Substitutions in a minibinder against a Streptomyces SUKH-3 protein

The target, a SUKH-3 domain-containing protein from an unclassified Streptomyces: MMEFGGLLVDVSGPGVSCAREPFEIDPELAVGEEYRFADLSERSGRRFLPLGEAGTEFFLAIDEDGVLYLLAAWVFRLGPSDEALENLIRGVKAEKLRLSG

The starting minibinder, 81 residues long: MEIEKLLEELKNKKNFVIERVSFSPNKFELTINFIDDDGEEFGELEIYLRKKSKESFSSALERILELILRILDKIYEEYKQ

Structure prediction before any mutation:
């Protein structure tokens, strides 16, 4: 895997529709979680590649179309990459996706 | 090009105070406090960018600074609600 990232953003305060979310762009943070990415990719119909982490519980992922997501027990869509990071910092609630199975 | 210009624009934001800025060939750190019109803090933003490849760092830094400037405008407008 090519080394990406090196960006860490720590942000605080109430956001627009949810708390502002700190995040780190570093795909290596997802090492050891390949099964989770594969499972959620299959259940959502997308191809998630690791991008980093957000908050205390989410992996940050990007799909084949350049759209960013938060991955945990569920999948939340942040939007295109240029908007997704803004939404994390502004505290804009992400869309919870319906998963199969 | 325009990292110095972007930093100057950032310093001129009324409700955002730079608490720390550190810039070197392979590292950038920035801390901004969000200050309301009464002088009270309502948030904070810390950014740490580390060089992963030489040709990408300057471009990445410029894009991050442009993002920050755009976000601060939105944060201020959202605070004013």
């Amino acid at each position: 895997m090519m080394e990406f990232g090196g960006l860490l953003v720590d942000v605080s305060g109430p956001g627009v529709s949810c708390a502002r979310e700190p995040f780190e762009i570093d795909p290596e943070l997802a090492v050891g979680e390949e099964y989770r990415f594969a499972d959620l990719s299959e259940r959502s119909g997308r191809r998630f590649l690791p991008l980093g982490e957000a908050g205390t519980e989410f992996f940050l992922a990007i799909d084949e179309d350049g759209v960013l997501y938060l991955l945990a027990a569920w999948v939340f869509r942040l939007g295109p990459s240029d908007e997704a990071l803004e939404n994390l910092i502004r505290g804009v609630k992400a869309e919870k996706l319906r998963l199969s199975g | 090009m325009e990292i110095e210009k972007l930093l100057e624009e950032l310093k001129n934001k009324k409700n955002f105070v730079i608490e720390r800025v550190s810039f070197s060939p392979n590292k950038f750190e920035l801390t901004i406090n969000f200050i309301d019109d009464d002088g009270e803090e309502f948030g904070e933003l810390e950014i740490y960018l580390r060089k992963k490849s030489k040709e990408s760092f300057s471009s990445a830094l410029e894009r991050i600074l442009e993002l920050i400037l755009r976000i601060l405008d939105k944060i201020y407008e959202e605070y004013k609600q």

The site has a strand side and a helix side. The binder's third strand, from Glu44 to Arg50, pairs through its backbone with target Ser12, Asp10, Leu8 and Gly6, while its side chains rest on target Val11, Val9 and Leu7. The binder's second helix runs past target Glu86, Ile89 and Arg90, combining nonpolar packing with salt bridges.

All structures and effects here come from computational prediction, and none has been confirmed by experiment. Every substitution is in the binder, and each variant is compared with the baseline, the best design up to that point.

1. Phe42→Leu/Leu67→Pro/Lys74→Arg seems to diminish predicted affinity sharply. The variant has no reliable placement on the target, so its contacts cannot be read. In the baseline, Phe42 only grazes target Gly13, while Leu67 packs against target Glu86 and Lys74 forms a salt bridge with it. Proline is the natural suspect, since it lacks the backbone NH that a helix needs, but it is not tested alone.

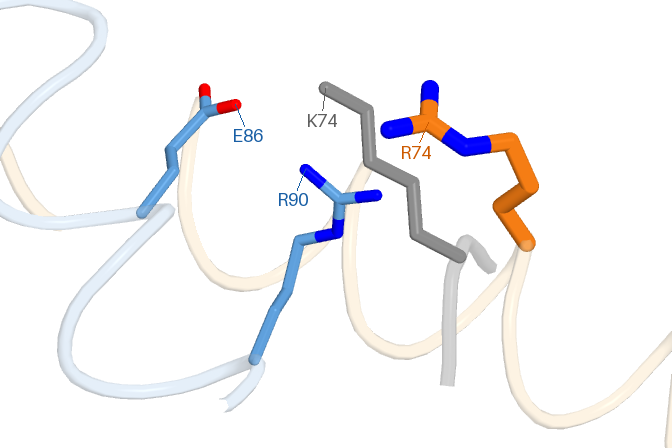
Lys74→Arg, laid onto the baseline pose beside target Glu86 and Arg90, with the old side chain in gray, the new one in orange and target residues in blue. The close-ups each come from a single predicted structure, whose polar contacts are dashed; some don't hold up in repeat predictions, and the text doesn't count them.

2. Once Phe34→Tyr/Phe42→Met/Lys74→Arg is introduced, the modelled interaction weakens. Arg74 reproduces the lysine's contacts, including the bridge to target Glu86. The new residues at 34 and 42 lose the light touch the phenylalanines had on the target, and the third strand gives up hydrogen bonds to target Ser12 and Gly6. Fraying at both ends of the pairing may explain the decline.

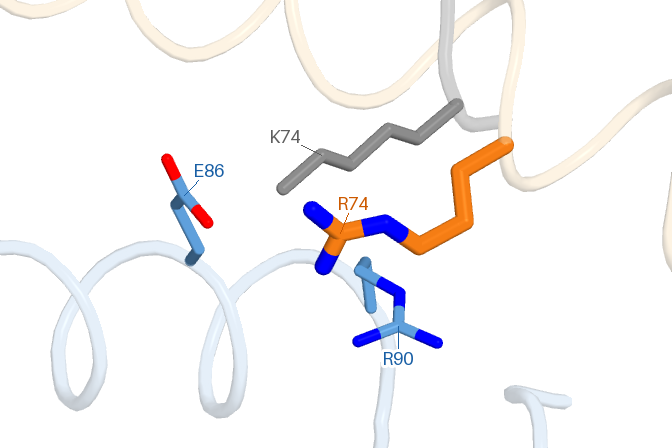
Lys74→Arg with target Glu86 and Arg90.

3. With Phe34→Thr/Lys52→Asn in place, the binder is predicted to bind worse. Asn52, in a loop, keeps the contact with target Gly5 and adds a hydrogen bond to its backbone. Thr34, on the second strand, no longer brushes target Ser12 and Arg20. Both variants lacking Phe34 fare worse, so its ring may matter, perhaps by supporting the binder's own sheet.

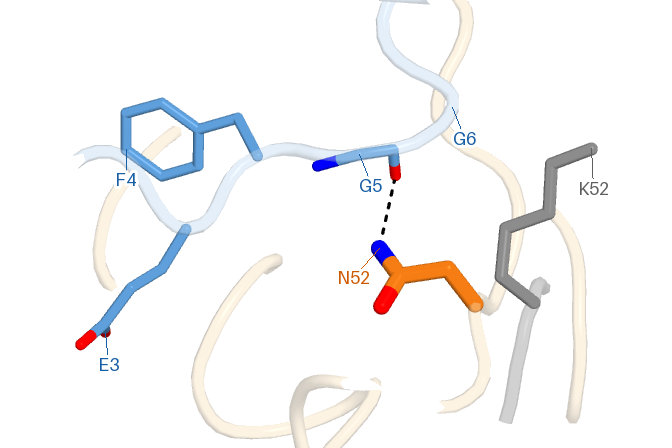
Lys52→Asn with target Glu3, Phe4, Gly5 and Gly6.

4. The Arg50→Tyr/Lys52→Phe/Leu67→Ile change seems to do little to computed binding, and the baseline stands. Tyr50 keeps the backbone bond to target Gly6 and adds hydrogen bonds to target Glu24 and Asp26. Phe52 lies over target Gly5 and Gly6, and position 67 shifts its packing from target Glu86 to Asp82. The added contacts do not explain the flat result.

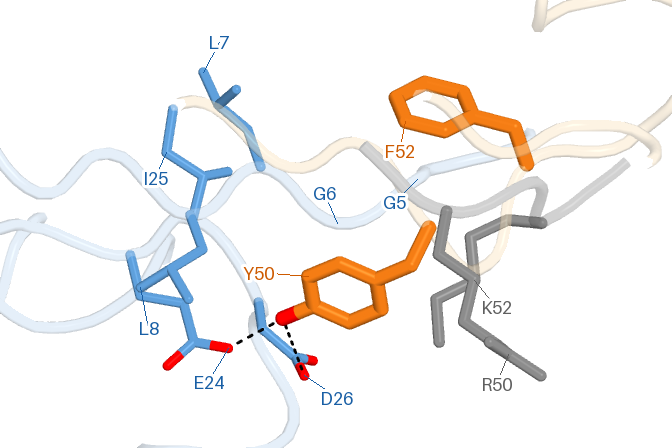
Arg50→Tyr/Lys52→Phe with target Gly5 through Leu8 and Glu24 through Asp26.

5. Following Glu46→Tyr/Glu78→Tyr, the complex is predicted to be far less stable, and no dependable pose emerges. In the baseline, Glu46 pairs with the backbone of target Asp10, at the price of placing like charges close together. Glu78 packs on target Val16 and forms a salt bridge with target Arg90. Tyrosine cannot make that bridge, which may be part of the damage.

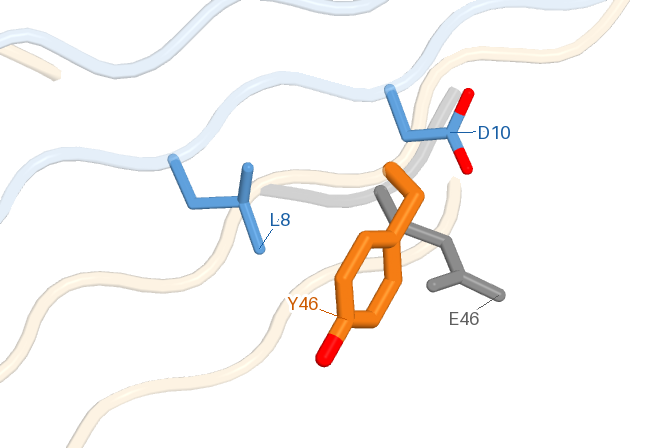
Glu46→Tyr with target Leu8 and Asp10.

6. Gly43→His/Glu46→Tyr seems to leave predicted affinity about intact, and is not carried forward. Tyr46 keeps the backbone pairing and packs on target Leu8 and Asp10. Where Gly43 grazed target Ser12, His43 hydrogen-bonds to target Arg20, but neighbouring Glu44 loses its bonds to that serine. Gains and losses may cancel. Tyr46 can evidently be accommodated, which shifts suspicion for the previous result toward Tyr78 or the combination.

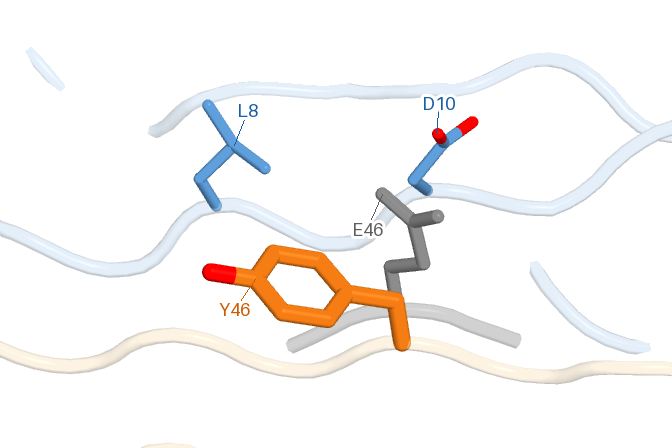
Glu46→Tyr beside target Leu8 and Asp10.

7. Once Glu46→Asn/Ser56→Ala/Ile71→Ala is introduced, the modelled interaction strengthens, and this variant becomes the baseline. Asn46 keeps the backbone bond to target Asp10 without the charge repulsion. Position 56 has no steady target contact before or after. Ile71 packed on target Glu86 and Ile89, which Ala71 only skims, while binder Phe34 and Phe42 now engage target Arg20. Charge relief plausibly helps, but Tyr46 offered that too without a net gain, so the smaller residue at 71 may also let the helix settle.

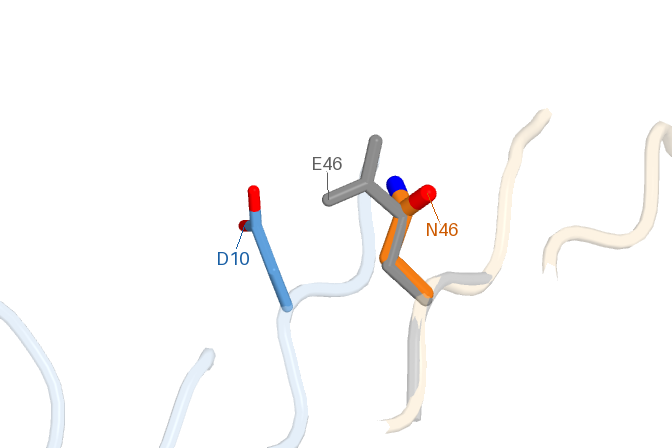
Glu46→Asn with target Asp10.

8. With Glu44→Asp/Arg70→Phe in place, the binder is expected to bind worse. Asp44 retains the bonds to target Ser12 and adds another. Phe70 packs on target Glu86 but cannot replace the arginine's salt bridge, and Lys74 loses its bridge to the same glutamate. Binder Phe34 and Phe42 also release target Arg20. Leaving that target carboxylate without its positive partners is the likeliest cost.

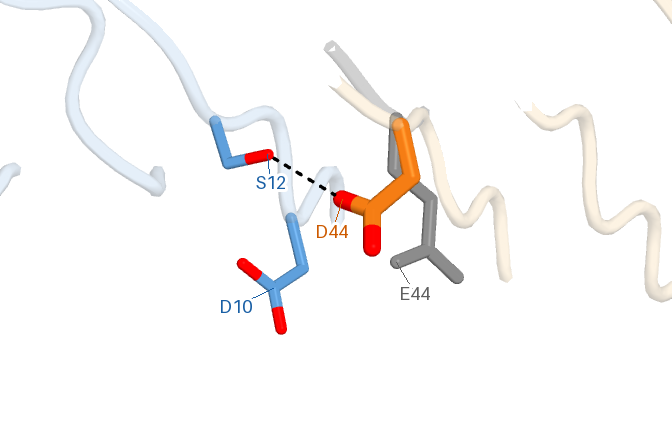
Glu44→Asp with target Asp10 and Ser12.

9. The Arg70→Ile/Ala71→Arg change seems to hurt predicted binding badly, leaving no trustworthy pose. Isoleucine removes the charge that paired with target Glu86. Arginine puts a long, charged chain where alanine sat near target Ile89 and Arg90, so crowding and repulsion are both plausible. Moving the positive charge one residue along the helix, which points it in a different direction, does not appear to compensate.

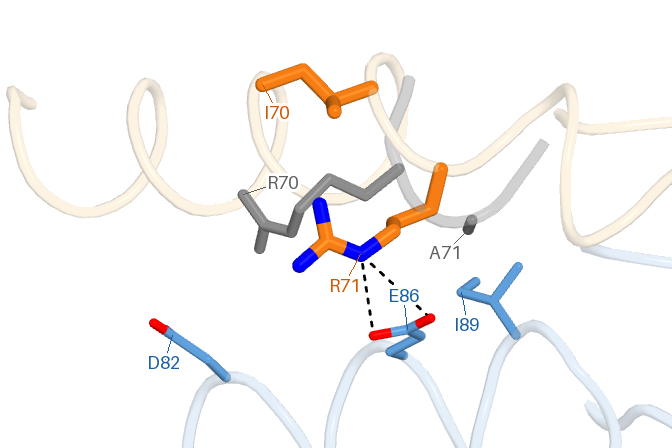
Arg70→Ile/Ala71→Arg with target Asp82, Glu86 and Ile89.

10. Following Glu66→Lys/Leu67→Ile, the complex is predicted to be more stable, and this becomes the new baseline. Leu67 had been packing on target Leu85, whereas Ile67 also reaches target Phe4, Asp82 and Glu86. Binder Ala60, Arg63 and Ala71 gain packing on target Glu3, Asp82 and Ile89, respectively. Position 66 makes no steady target contact in either form, but reversing its charge may suit this acidic surface from a distance. Ile67 brought no net gain in variant 4, so it cannot take the credit alone.

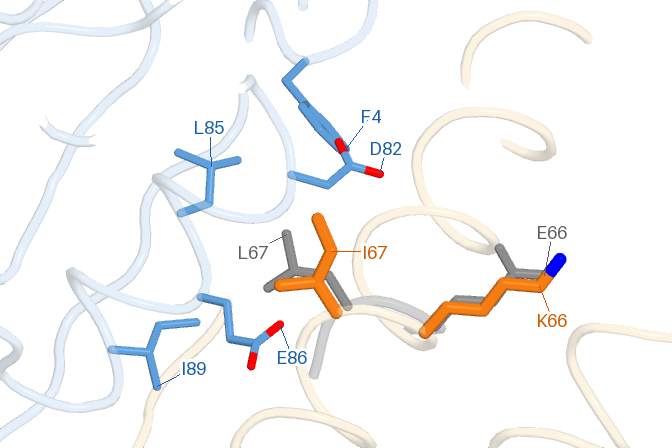
Glu66→Lys/Leu67→Ile with target Phe4, Asp82, Leu85, Glu86 and Ile89.

11. Leu49→Ser/Arg50→Leu/Ala60→Leu seems to leave computed affinity roughly where it was, so the baseline is kept. Ser49 largely gives up the packing on target Leu7. Leu60 reaches that residue and target Ile25, keeping the alanine's contact with target Phe4. Leu50 preserves the backbone bond to target Gly6 and packs on target Leu8 and Glu24. The helix may be supplying the nonpolar bulk that the strand loses.

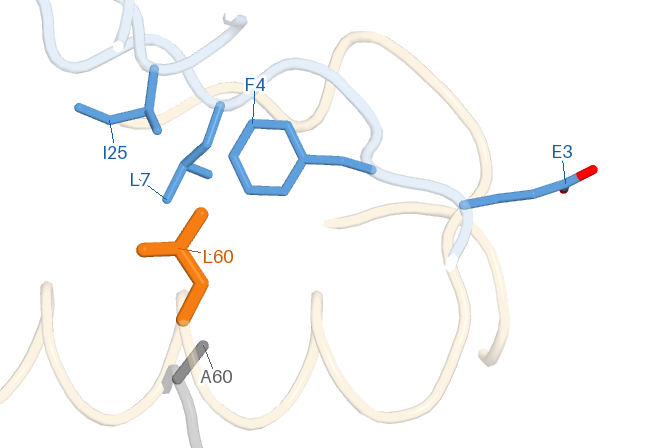
Ala60→Leu with target Glu3, Phe4, Leu7 and Ile25.

12. Once Leu49→Tyr/Ala60→Trp is introduced, the predicted interaction weakens. Tyr49 still packs on target Leu7 and adds target Gly6. Trp60 touches target Ile25 but loses the alanine's contacts with target Glu3 and Phe4, and binder Lys51 drops its hydrogen bonds to the backbone of target Glu3 and Gly5. Enlarging both positions at once probably crowds the target's N-terminal segment.

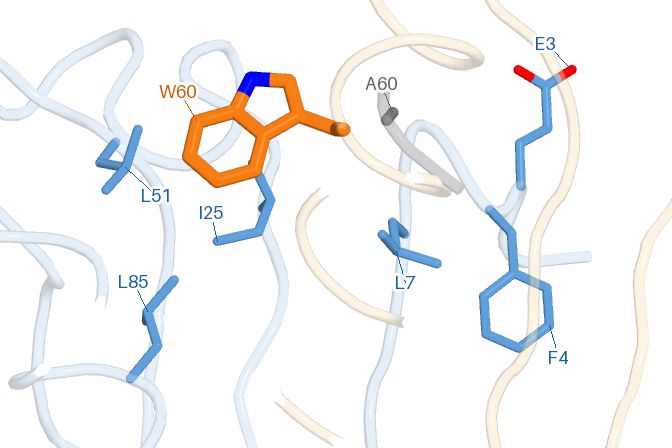
Ala60→Trp with target Glu3, Phe4, Leu7, Ile25, Leu51 and Leu85.

13. With Lys51→Met/Arg70→Lys in place, the binder is modelled as binding worse. Met51 rests on target Glu3 but loses the lysine's hydrogen bonds to the target backbone, and binder Ser59 and Ala60 also let go of that glutamate. Lys70 keeps a positive charge yet only grazes target Glu86, suggesting that arginine's reach and broad guanidinium group matter here. Either loss could account for the result.

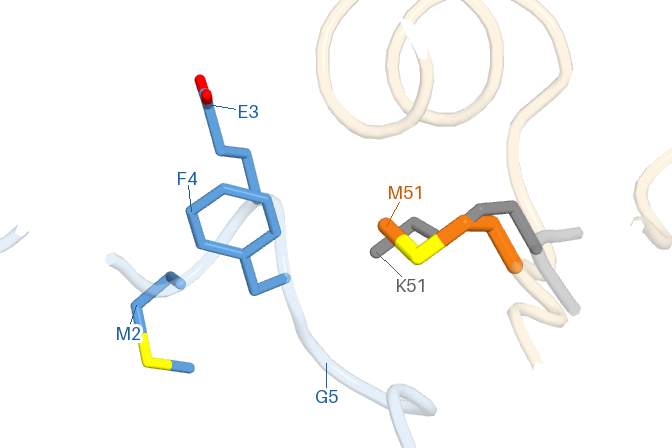
Lys51→Met with target Met2, Glu3, Phe4 and Gly5.

14. The Phe42→Tyr/Glu78→Lys change seems to hurt predicted binding. Position 42 stays peripheral, trading a slight contact with target Arg20 for one with target Pro14. Lys78 still packs on target Val16, but the salt bridge to target Arg90 is gone. The charge reversal is the more likely cause, since that arginine already has binder Lys74 close by.

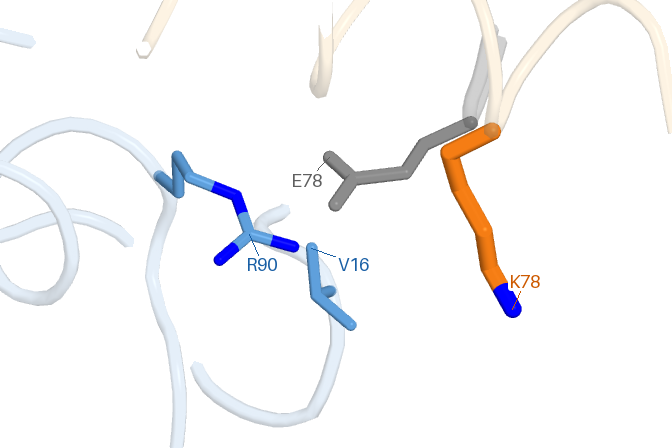
Glu78→Lys with target Val16 and Arg90.

15. Following Ile67→Leu/Ile75→Tyr/Glu78→Tyr, the complex is expected to be less stable. Leu67 touches the same target residues as the isoleucine, so contacts do not distinguish them. Tyr75 keeps the packing on target Arg90, reaches target Arg20 and hydrogen-bonds to the backbone of target Pro14. Tyr78 bonds to the backbone of target Val16, but the bridge to target Arg90 is again missing. The new hydrogen bonds apparently do not make up for it.

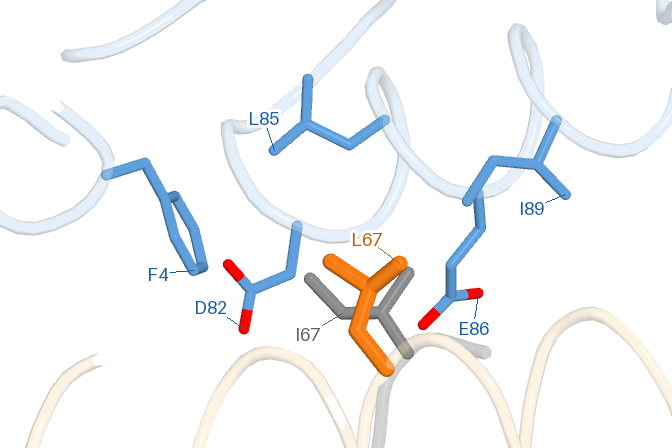
Ile67→Leu with target Phe4, Asp82, Leu85, Glu86 and Ile89.

16. Leu49→Ile/Lys74→Trp/Glu78→Val seems to diminish predicted affinity greatly. Ile49 packs on target Leu7 as the leucine did. Trp74 and Val78 keep their packing on target Arg90 and Val16, respectively, but the salt bridges to target Glu86 and Arg90 both disappear. Binder Ile67 and Ile75 also lose packing, so the charge pairs may help hold the whole helix in position.

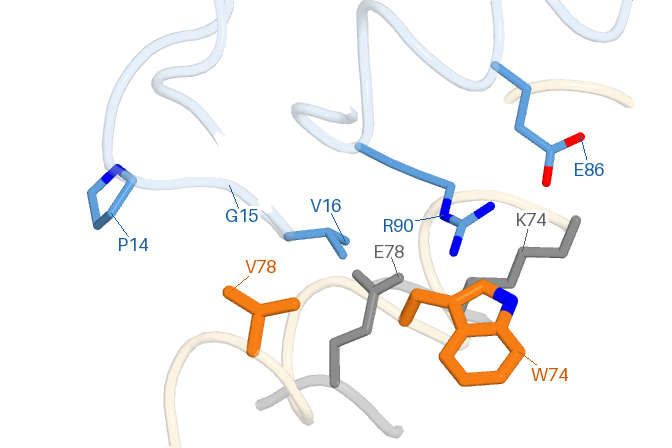
Lys74→Trp/Glu78→Val with target Pro14, Gly15, Val16, Glu86 and Arg90.

The best design overall is variant 10, which carries Glu46→Asn/Ser56→Ala/Glu66→Lys/Leu67→Ile/Ile71→Ala relative to the start. It is predicted to bind better than the starting design, and its interface is modelled with confidence.

Its sequence: MEIEKLLEELKNKKNFVIERVSFSPNKFELTINFIDDDGEEFGELNIYLRKKSKEAFSSALERILKIILRALDKIYEEYKQ

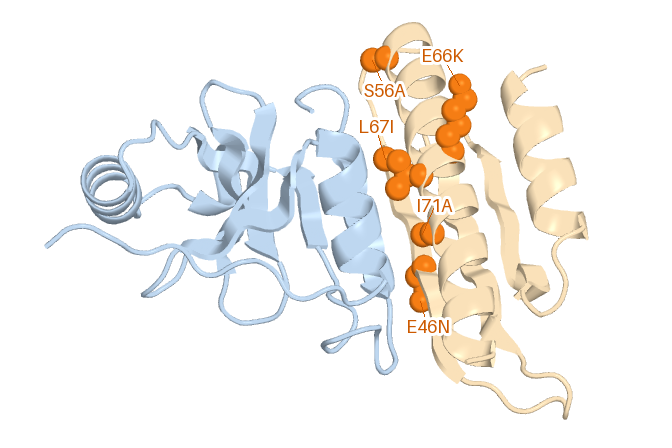
The whole final complex, with the target in pale blue, the binder in pale orange and the side chains that differ from the start as orange spheres.

For this target, the predictions favor a binder strand that stays paired from target Gly6 to Ser12. Nonpolar side chains at binder positions 45, 47 and 49 cover target Val11, Val9 and Leu7, and a neutral Asn46 faces target Asp10. On the flanks, the better designs keep binder Phe34 near target Arg20 and binder Lys51 against the target's N-terminal backbone.

On the binder's helix, the predictions favor aliphatic packing at 64 and 67, a small residue at 71, and matched charges: Arg63 for target Glu3 and Asp82, Arg70 and Lys74 for target Glu86, and Glu78 for target Arg90. Every variant replacing Arg70 or Glu78 is predicted to bind worse, although all substitutions were tried in combination and individual roles remain inferences. The models argue against proline within this helix, arginine at 71, large aromatics at both 49 and 60, and trading a salt bridge for extra packing.